# Antibody substitutions against phosphoribosylglycinamide formyltransferase

Target, phosphoribosylglycinamide formyltransferase from the Terrabacteria group (possibly one domain): MFIMNIRNEINSIVSKKGQTFKKVCEIISEKTNNPTFNSNNLSSKISRKTITIRDVELILKELGYRIEFVEDK

Starting antibody Fv, numbered sequentially along its heavy (H:) and light (L:) chains: VH: QVQLQQSGAEVKKPGESLKISCEASGYRFKFYYIGWVRQMPGKGLEWMGIIDTWDSDTRYSPPFQGQVTITADRSITTAYLEWSSLKASDTAMYYCARNALLDPDKGLDPWGQGTLVTVSS VL: DIQMTQSPDSLAVSLGERATINCESSQTLDPSFPLGPYLAWYQQKPGQPPKLLISWISNRASGVPDRFSGSGSGTSFTLTISSLQAEDVAVYYCQQEQVYPSTFGQGTRLEIK

Here is the predicted structure of the unmutated complex.
């Protein structure tokens, strides 16, 4: 059974783009005028398992990704 | 409209310094790379290097490392290409071009109009 | 460094016919799932700066006619002009942007036969 590791998935994508998680969060925070959207807060949310799918969706959207639900047969 | 406006053509002698500019307008400068491309007369395109306008990190292609300096000034949304001592072999057209910071696979768009640099005795 | 080699160096094609330009990379361009590799095509007409045609192997840039298409994977990539027009006379370049330093192919000159 596969259980998604959100930290590892995000870090892999960020690394493939040649960026760091901190820098991506800073850029997104400024683009969206949301200063609470920073790497410390999001990393804490990941560790505490309180990160929302909307948080993840925003990060991925800025990196050119989307989230899809696929039926498990 | 998004555009990159380059400084005018230059005629220089070997050993002289030169700094050419690329002024960006119509978009948020700090969210994009600025790259520089050389085209020697009758030749193809050569990627020289790129500057990250967010943190000023620069990357150079090996032939240009230590030969030119790429900088940017965010307050006037302008990138620069500078030689401390020009050579006759620096005679070329120089283009700047934009690339997105978070999605660089969208290619170089737009390009500046080019700056012709002629270095002769 | 990734070398980009285009073929042919020059090409003459009759108006309305298909033109095909190839680009080969010295290493696999392995894009992140599900997108293709970081490869772009540019058109340069005499006296003009280059113009982006295709990004991400096959995504046409805004304003580029649909007769231009890109394809390929791994190390082999193709730009196709399905019905050549007179205004398509230019030099065409491929570029990889996946690994620094970014590199261009040597260019392919396209002419009317």
């Amino acid at each position: 059974m596969f259980i998604m590791n959100i930290r590892n998935e995000i870090n892999s994508i960020v690394s493939k783009k040649g960026q760091t998680f901190k820098k991506v969060c800073e850029i997104i925070s400024e683009k969206t005028n949301n200063p609470t959207f920073n790497s410390n807060n999001l990393s804490s949310k990941i560790s505490r398992k309180t990160i929302t799918i909307r948080d993840v969706e925003l990060i991925l959207k800025e990196l050119g990704y989307r989230i899809e639900f696929v039926e498990d047969k | 409209q998004v555009q990159l406006q380059q400084s005018g053509a230059e005629v220089k002698k070997p050993g002289e310094s030169l700094k050419i500019s690329c002024e960006a307008s119509g978009y948020r400068f700090k969210f994009y790379y600025i790259g520089w491309v050389r085209q020697m007369p009758g030749k193809g395109l050569e990627w020289m290097g790129i500057i990250d306008t967010w943190d000023s990190d620069t990357r150079y292609s090996p032939p240009f490392q230590g030969q030119v300096t790429i900088t940017a000034d965010r307050s006037i949304t302008t990138a620069y290409l500078e030689w401390s001592s020009l050579k006759a072999s620096d005679t070329a057209m120089y283009y700047c071009a934009r690339n997105a910071l978070l999605d660089p696979d969208k290619g170089l768009d737009p390009w500046g109009q080019g700056t012709l640099v002629t270095v002769s005795s | 460094d990734i070398q980009m080699t285009q073929s042919p160096d020059s090409l003459a094609v009759s108006l309305g016919e298909r033109a095909t330009i190839n680009c080969e990379s010295s290493q696999t361009l392995d894009p992140s799932f599900p997108l293709g590799p970081y490869l772009a095509w540019y058109q340069q007409k005499p006296g003009q700066p280059p113009k982006l045609l295709i990004s991400w192997i096959s995504n046409r840039a805004s304003g580029v006619p649909d007769r231009f298409s890109g394809s390929g994977s791994g190390t082999s990539f193709t730009l196709t002009i399905s019905s050549l027009q007179a205004e398509d006379v230019a030099v065409y370049y491929c570029q990889q942007e996946q690994v620094y330093p970014s590199t261009f192919g040597q260019g392919t000159r396209l002419e009317i036969k």

Every structure and binding outcome here is computed rather than measured.

## Design 1

How should H:D55S+H:L101I+H:L102V bind compared with the starting design?

Prediction: Likely less well. Originally, H:D55 forms a salt bridge with target K23, the H:L101 backbone hydrogen-bonds to target Q19, and H:L102 rests against target I27 and E62. The variant cannot be placed reliably, and no single substitution can be blamed. The start remains the working design.

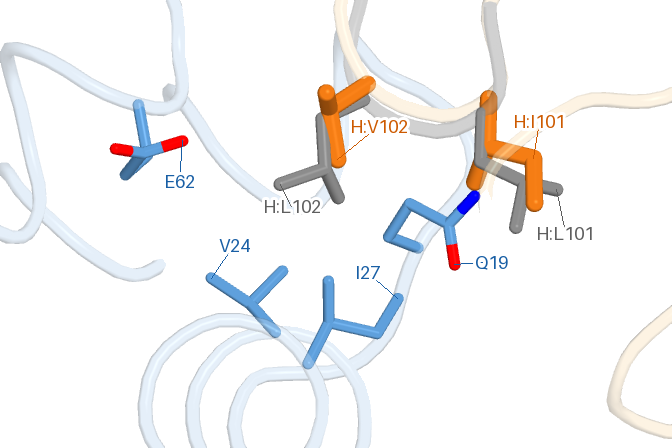
H:L102V+H:L101I overlaid on the earlier pose near target Q19, V24, I27 and E62, with old side chains gray, new ones orange and target residues blue. Here and below, any dashes link polar atoms that lie close in one sampled model; some don't hold up in repeat predictions, and the text doesn't count them.

## Design 2

Would H:D55S alone raise or lower binding relative to the working design?

Prediction: Lower it, most likely. Serine lacks the negative charge that pairs this CDR-H2 aspartate with target K23. Losing that attraction is a plausible cause, though no dependable pose emerges to confirm it.

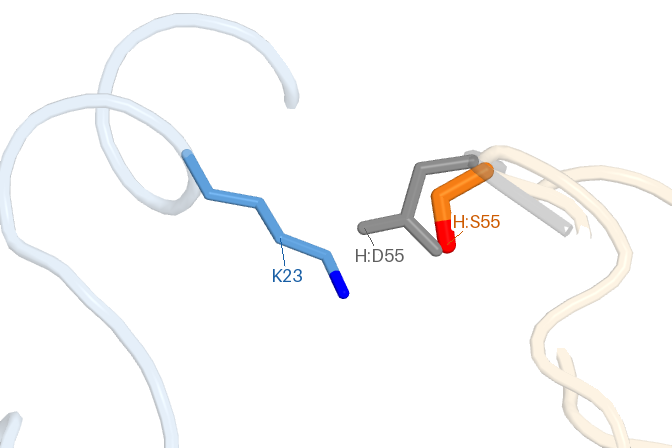
H:D55S overlaid on the earlier pose beside target K23.

## Design 3

Does H:F31M+H:L101F+L:Y38W help or harm binding?

Prediction: It harms. Beforehand, H:F31 lies against target I27, E30 and K31, the H:L101 backbone bonds to target Q19, and L:Y38 grazes target K16 and K17. One ring disappears and two side chains grow, but the resulting placement is too uncertain to show which matters.

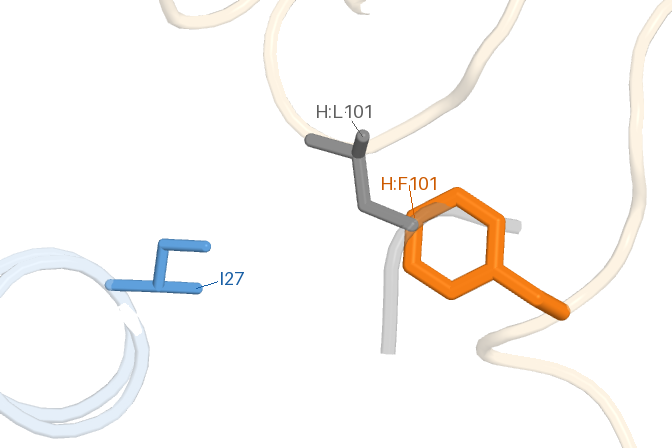
H:L101F overlaid on the earlier pose beside target I27.

## Design 4

What is H:F31W likely to do to binding?

Prediction: Likely diminish it. This CDR-H1 phenylalanine covers I27, E30 and K31 on a target helix. Tryptophan is also aromatic but may be too bulky there; its own contacts cannot be assigned with confidence.

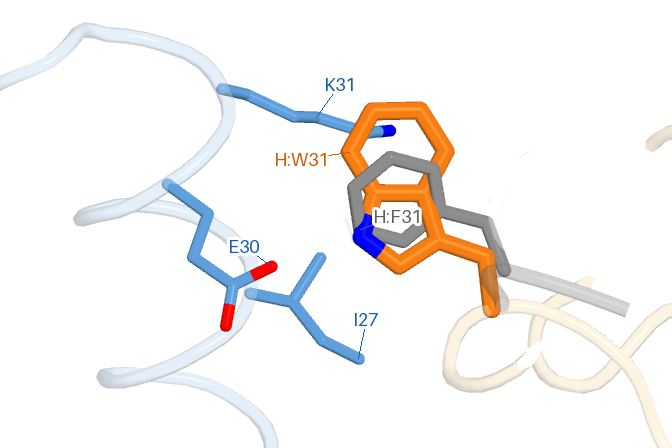
H:F31W with target I27, E30 and K31.

## Design 5

Does H:D103Q disrupt association with the target?

Prediction: No, it promotes association. This CDR-H3 position gives up a salt bridge with target K17, instead hydrogen-bonding to the backbone of target E62 and settling against L63 and G64. Glutamine is longer than aspartate and can donate hydrogen bonds, which probably suits this helix end. H:D103Q enters the working design.

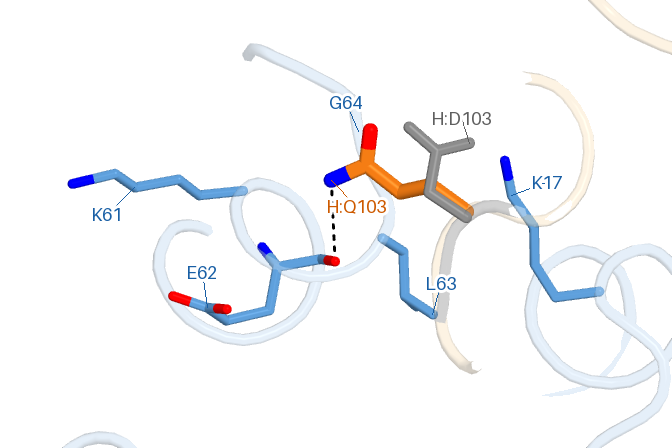
H:D103Q with target K17, E62, L63 and G64.

## Design 6

What binding outcome is expected from H:T53L+H:N99I+H:A100P?

Prediction: Likely an improvement on the working design. None of these positions touches the target consistently, before or after, so contacts do not explain it. The substitutions may shape CDR-H2 and CDR-H3, for example through proline's restricted backbone, but their effects cannot be separated. All three are carried forward.

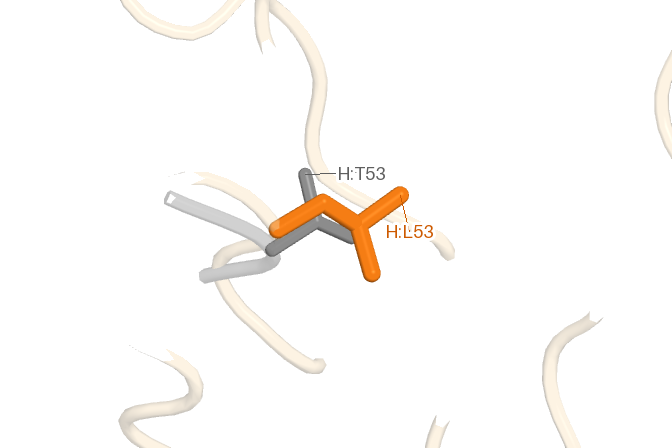
H:T53L, with no target residue close enough to draw.

## Design 7

Would H:Y33N+H:P104N+L:S32V raise or lower binding?

Prediction: Lower it, most likely. H:Y33 hydrogen-bonds to target Q19, H:P104 leans on target K17, and L:S32 brushes target K16; none of their replacements holds a contact. Although H:L102 now reaches target Q19, the H:L101 backbone bond to that residue disappears, as does a salt bridge from H:D105 to target K17. The grip around this target loop seems to loosen.

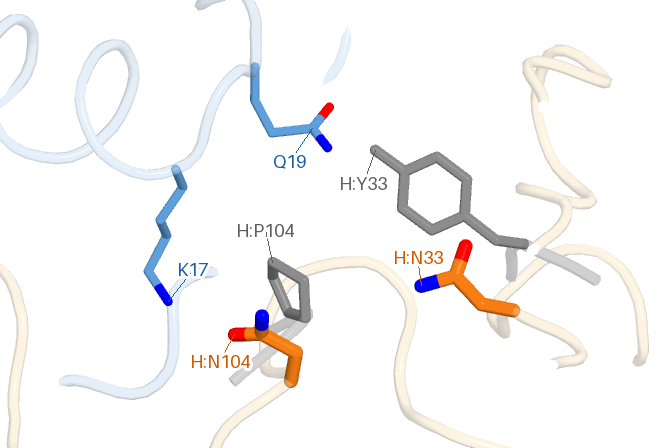
H:Y33N+H:P104N with target K17 and Q19.

## Design 8

Does H:Y33R+H:D52T+H:P104N help or harm binding?

Prediction: It harms greatly. The H:Y33 bond to target Q19 and the H:D52 salt bridge to target K23 vanish, and H:N104 only skims target K17. H:L101 and H:D105 also lose their polar links. New contacts from H:L102, H:Q103 and L:L35 apparently cannot compensate. Adding arginine while removing an acid may be unfavorable near the target's lysines.

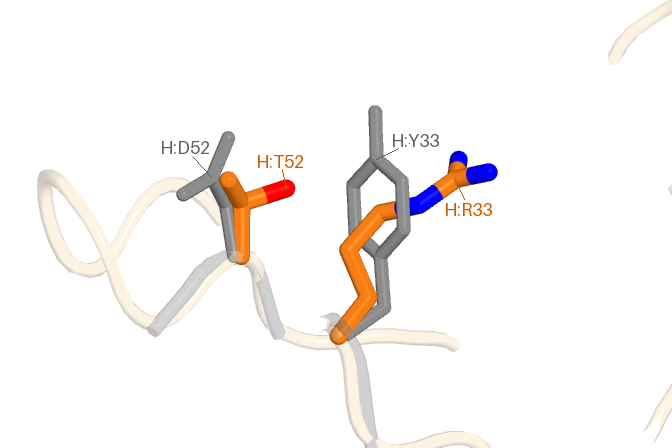
H:Y33R+H:D52T, with the earlier binder overlaid on the new pose and no target residue close enough to draw.

## Design 9

What is H:Y33G likely to do to binding?

Prediction: Likely diminish it sharply. Glycine removes the CDR-H1 ring and its hydrogen bond to target Q19. H:W54 gains a bond to target E26, and H:L102 picks up target K17 and Q19, yet these seem poor substitutes. Tyrosine's reach and bulk may both matter.

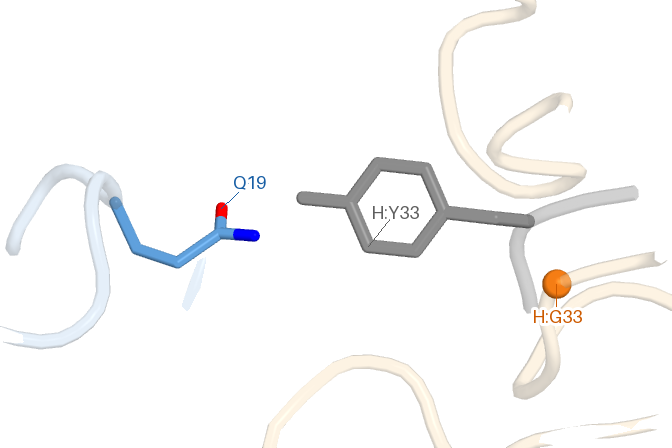
H:Y33G with target Q19.

## Design 10

Does H:L102V disrupt association with the target?

Prediction: Yes, severely. In the working design, H:L102 nestles among target V24, I27, E62 and L63, a largely hydrophobic patch between helices. The shorter valine retains only E62, suggesting that leucine's length is needed to reach the nonpolar side chains.

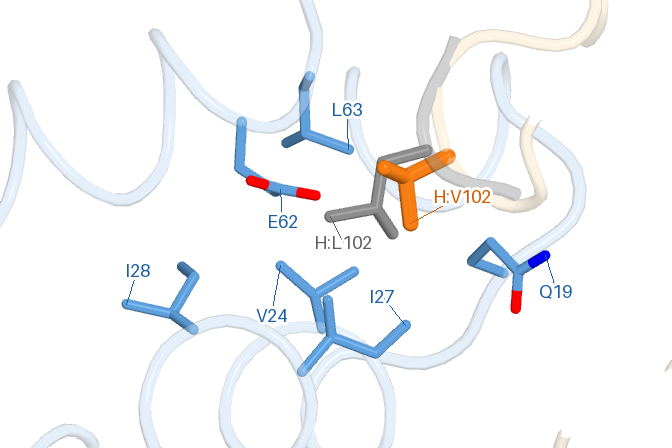
H:L102V with target V24, I27, E62 and L63.

## Design 11

How should H:D52S bind compared with the working design?

Prediction: Likely far less well. The salt bridge to target K23 is lost, and serine makes no lasting contact. A new bond from H:R59 to the backbone of target G18 does not appear to offset this. Together with design 2, it suggests that target K23 favors having both CDR-H2 aspartates nearby.

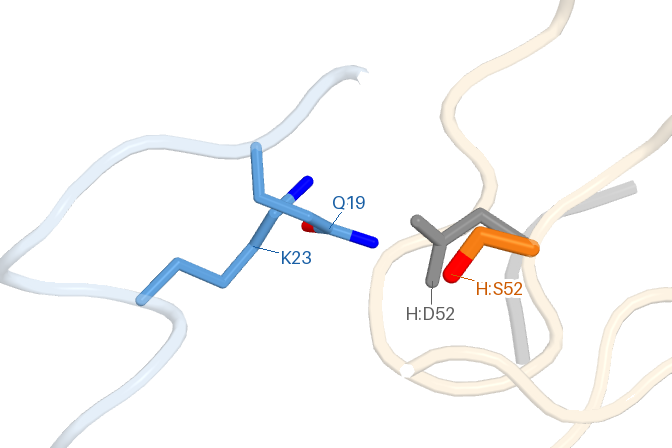
H:D52S with target Q19 and K23.

## Design 12

Would H:D105R raise or lower binding?

Prediction: Lower it, most likely. A salt bridge to target K17 gives way to neighboring positive charges, and H:L101 loses its bond to target Q19. Arginine does bond to the backbone of target G64, while H:L102 and L:S32 gain bonds to target K17 and K16, respectively. The charge reversal probably outweighs these gains.

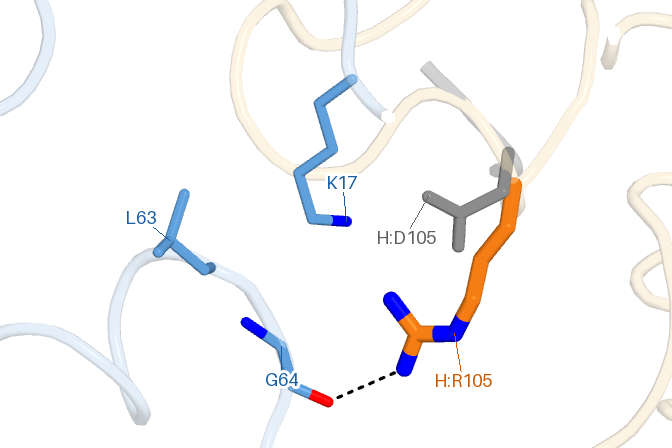
H:D105R with target K17, L63 and G64.

## Design 13

Does H:L102F help or harm binding?

Prediction: It harms considerably. Phenylalanine keeps leucine's partners and adds target Q19, K23 and a backbone bond to K17. However, H:L101 loses its bond to target Q19, and both H:P104 and H:D105 lose their hold on target K17. The larger ring may fit only by displacing the rest of CDR-H3.

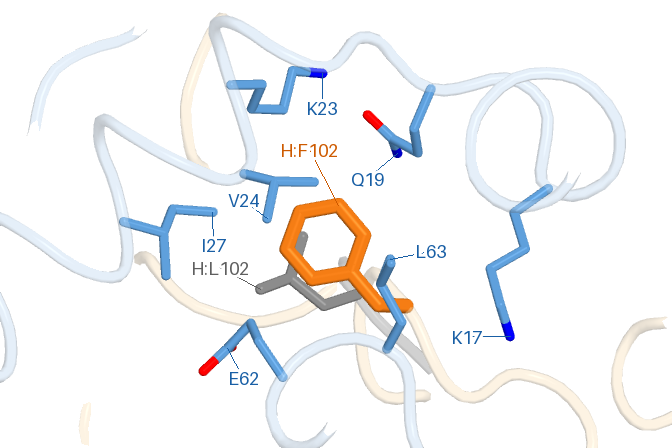
H:L102F with target K17, Q19, K23, V24, I27, E62 and L63.

## Design 14

What is H:W54M likely to do to binding?

Prediction: Likely diminish it greatly. This CDR-H2 tryptophan spans target K23, E26, I27 and E30, whereas methionine misses E30. Nearby contacts rearrange: H:R28 and H:K30 gain salt bridges, but H:K30 no longer lies against target E30 and H:L101 loses its bond to target Q19. A broad, rigid ring probably covers this helix face better than a flexible chain.

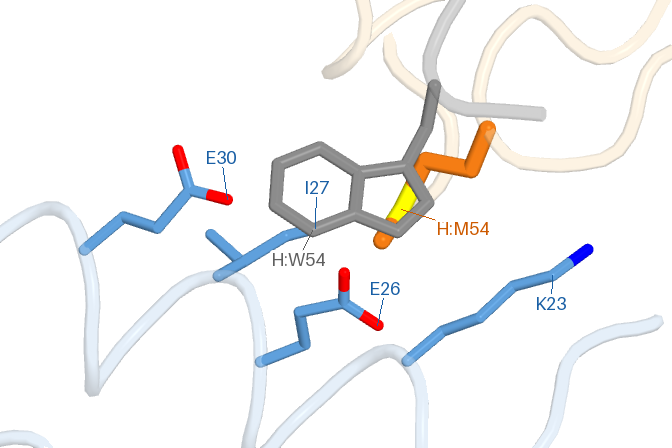
H:W54M with target K23, E26, I27 and E30.

## Design 15

Does L:Y38I disrupt association with the target?

Prediction: No, association is about the same. This CDR-L1 tyrosine hydrogen-bonds to the backbone of target K16, while isoleucine makes no persistent contact. The bond therefore seems to contribute little. The working design keeps tyrosine.

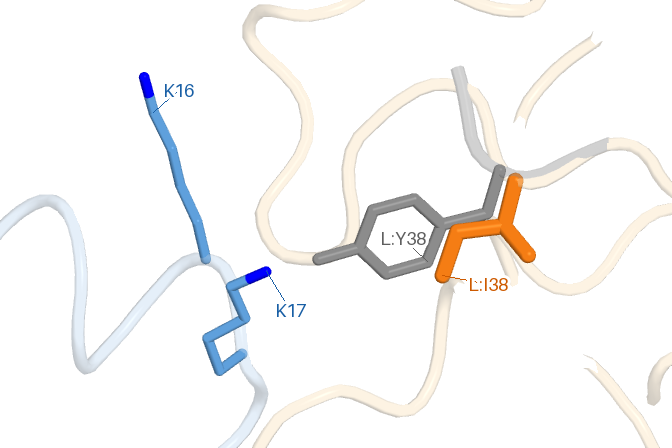
L:Y38I with target K16 and K17.

## Design 16

What binding outcome is expected from L:I57T?

Prediction: Likely an improvement. Neither residue at this CDR-L2 position stays in touch with the target, so contacts offer no explanation. A smaller, polar side chain may simply suit the loop's surroundings. L:I57T joins the working design.

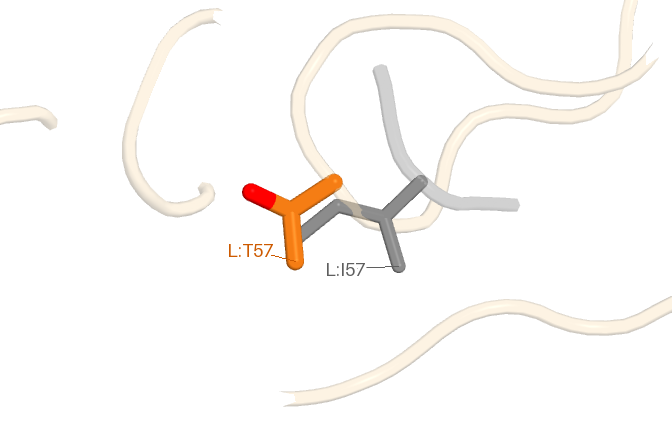
L:I57T, with no target residue close enough to draw.

## Design 17

Would H:K30I+H:L101I+H:P104W raise or lower binding?

Prediction: Lower it substantially, most likely. H:I30 still touches target E30 but cannot form lysine's salt bridge. H:I101 retains target I27 without the backbone bond to Q19, and H:W104 loses proline's contact with target K17. L:F33 and L:Y38 also lose interactions with target K16. The harm may be spread across these changes.

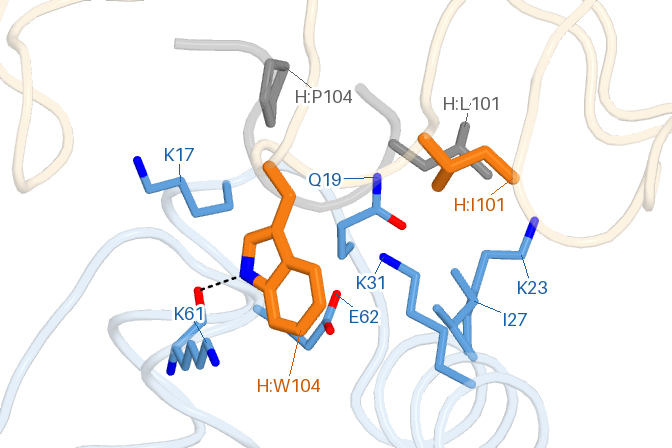
H:L101I+H:P104W with target residues including K17, Q19 and I27.

## Design 18

Does H:D52G+H:L102F+L:F33L help or harm binding?

Prediction: It harms greatly. Glycine drops the salt bridge to target K23, although H:D57 forms another. H:F102 again spreads to target K17, Q19 and K23, while H:P104 leaves K17. L:L33 exchanges phenylalanine's contact with target K16 for a faint one with Y65, and L:Y38 loses its bond to target K16. Designs 11 and 13 suggest that both heavy-chain substitutions contribute.

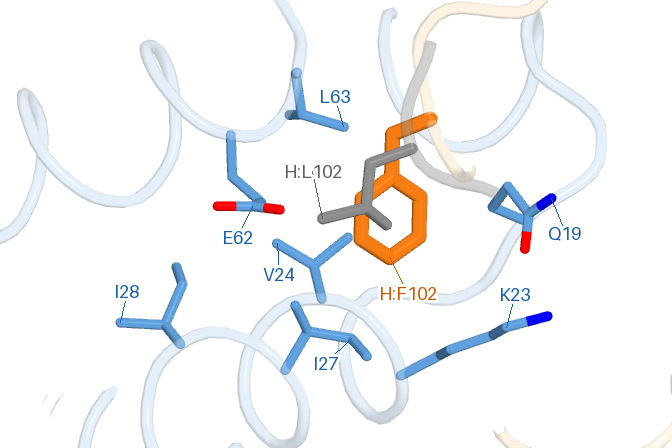
H:L102F with target Q19, K23, V24, I27, E62 and L63.

## What the predictions favor

The best design carries H:T53L+H:N99I+H:A100P+H:D103Q+L:I57T. It is predicted to bind far better than the start, with moderate confidence in its modelled interface.

Its sequence: VH: QVQLQQSGAEVKKPGESLKISCEASGYRFKFYYIGWVRQMPGKGLEWMGIIDLWDSDTRYSPPFQGQVTITADRSITTAYLEWSSLKASDTAMYYCARIPLLQPDKGLDPWGQGTLVTVSS VL: DIQMTQSPDSLAVSLGERATINCESSQTLDPSFPLGPYLAWYQQKPGQPPKLLISWTSNRASGVPDRFSGSGSGTSFTLTISSLQAEDVAVYYCQQEQVYPSTFGQGTRLEIK

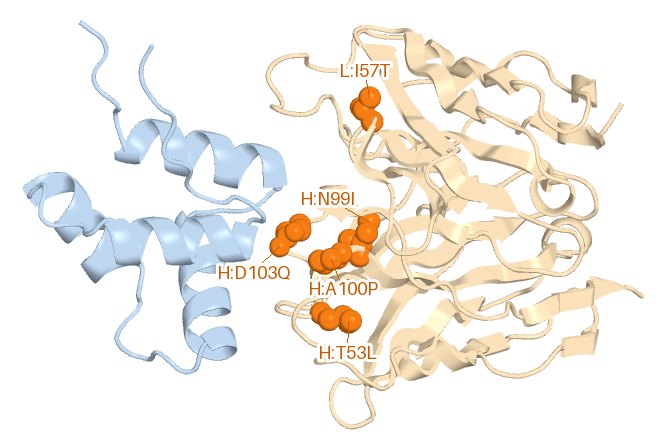
The whole final complex, with the target pale blue, the binder pale orange and substituted side chains as orange spheres.

Against the target's helices, the predictions favor closely fitted hydrophobic side chains: phenylalanine at H:31, tryptophan at H:54 and leucine at H:102, all meeting target I27. They also favor complementary charges, with H:D52 and H:D55 facing target K23 and H:D105 facing target K17. Tyrosine at H:33 and glutamine at H:103 supply hydrogen bonds to target Q19 and the E62 backbone, respectively. Away from direct contact, H:T53L+H:N99I+H:A100P is favored as a group, as is L:I57T alone.

The predictions argue against removing the acids at H:52 and H:55, reversing the charge at H:105, stripping the rings from H:33 or H:54, enlarging H:31, or making H:102 either smaller or bulkier.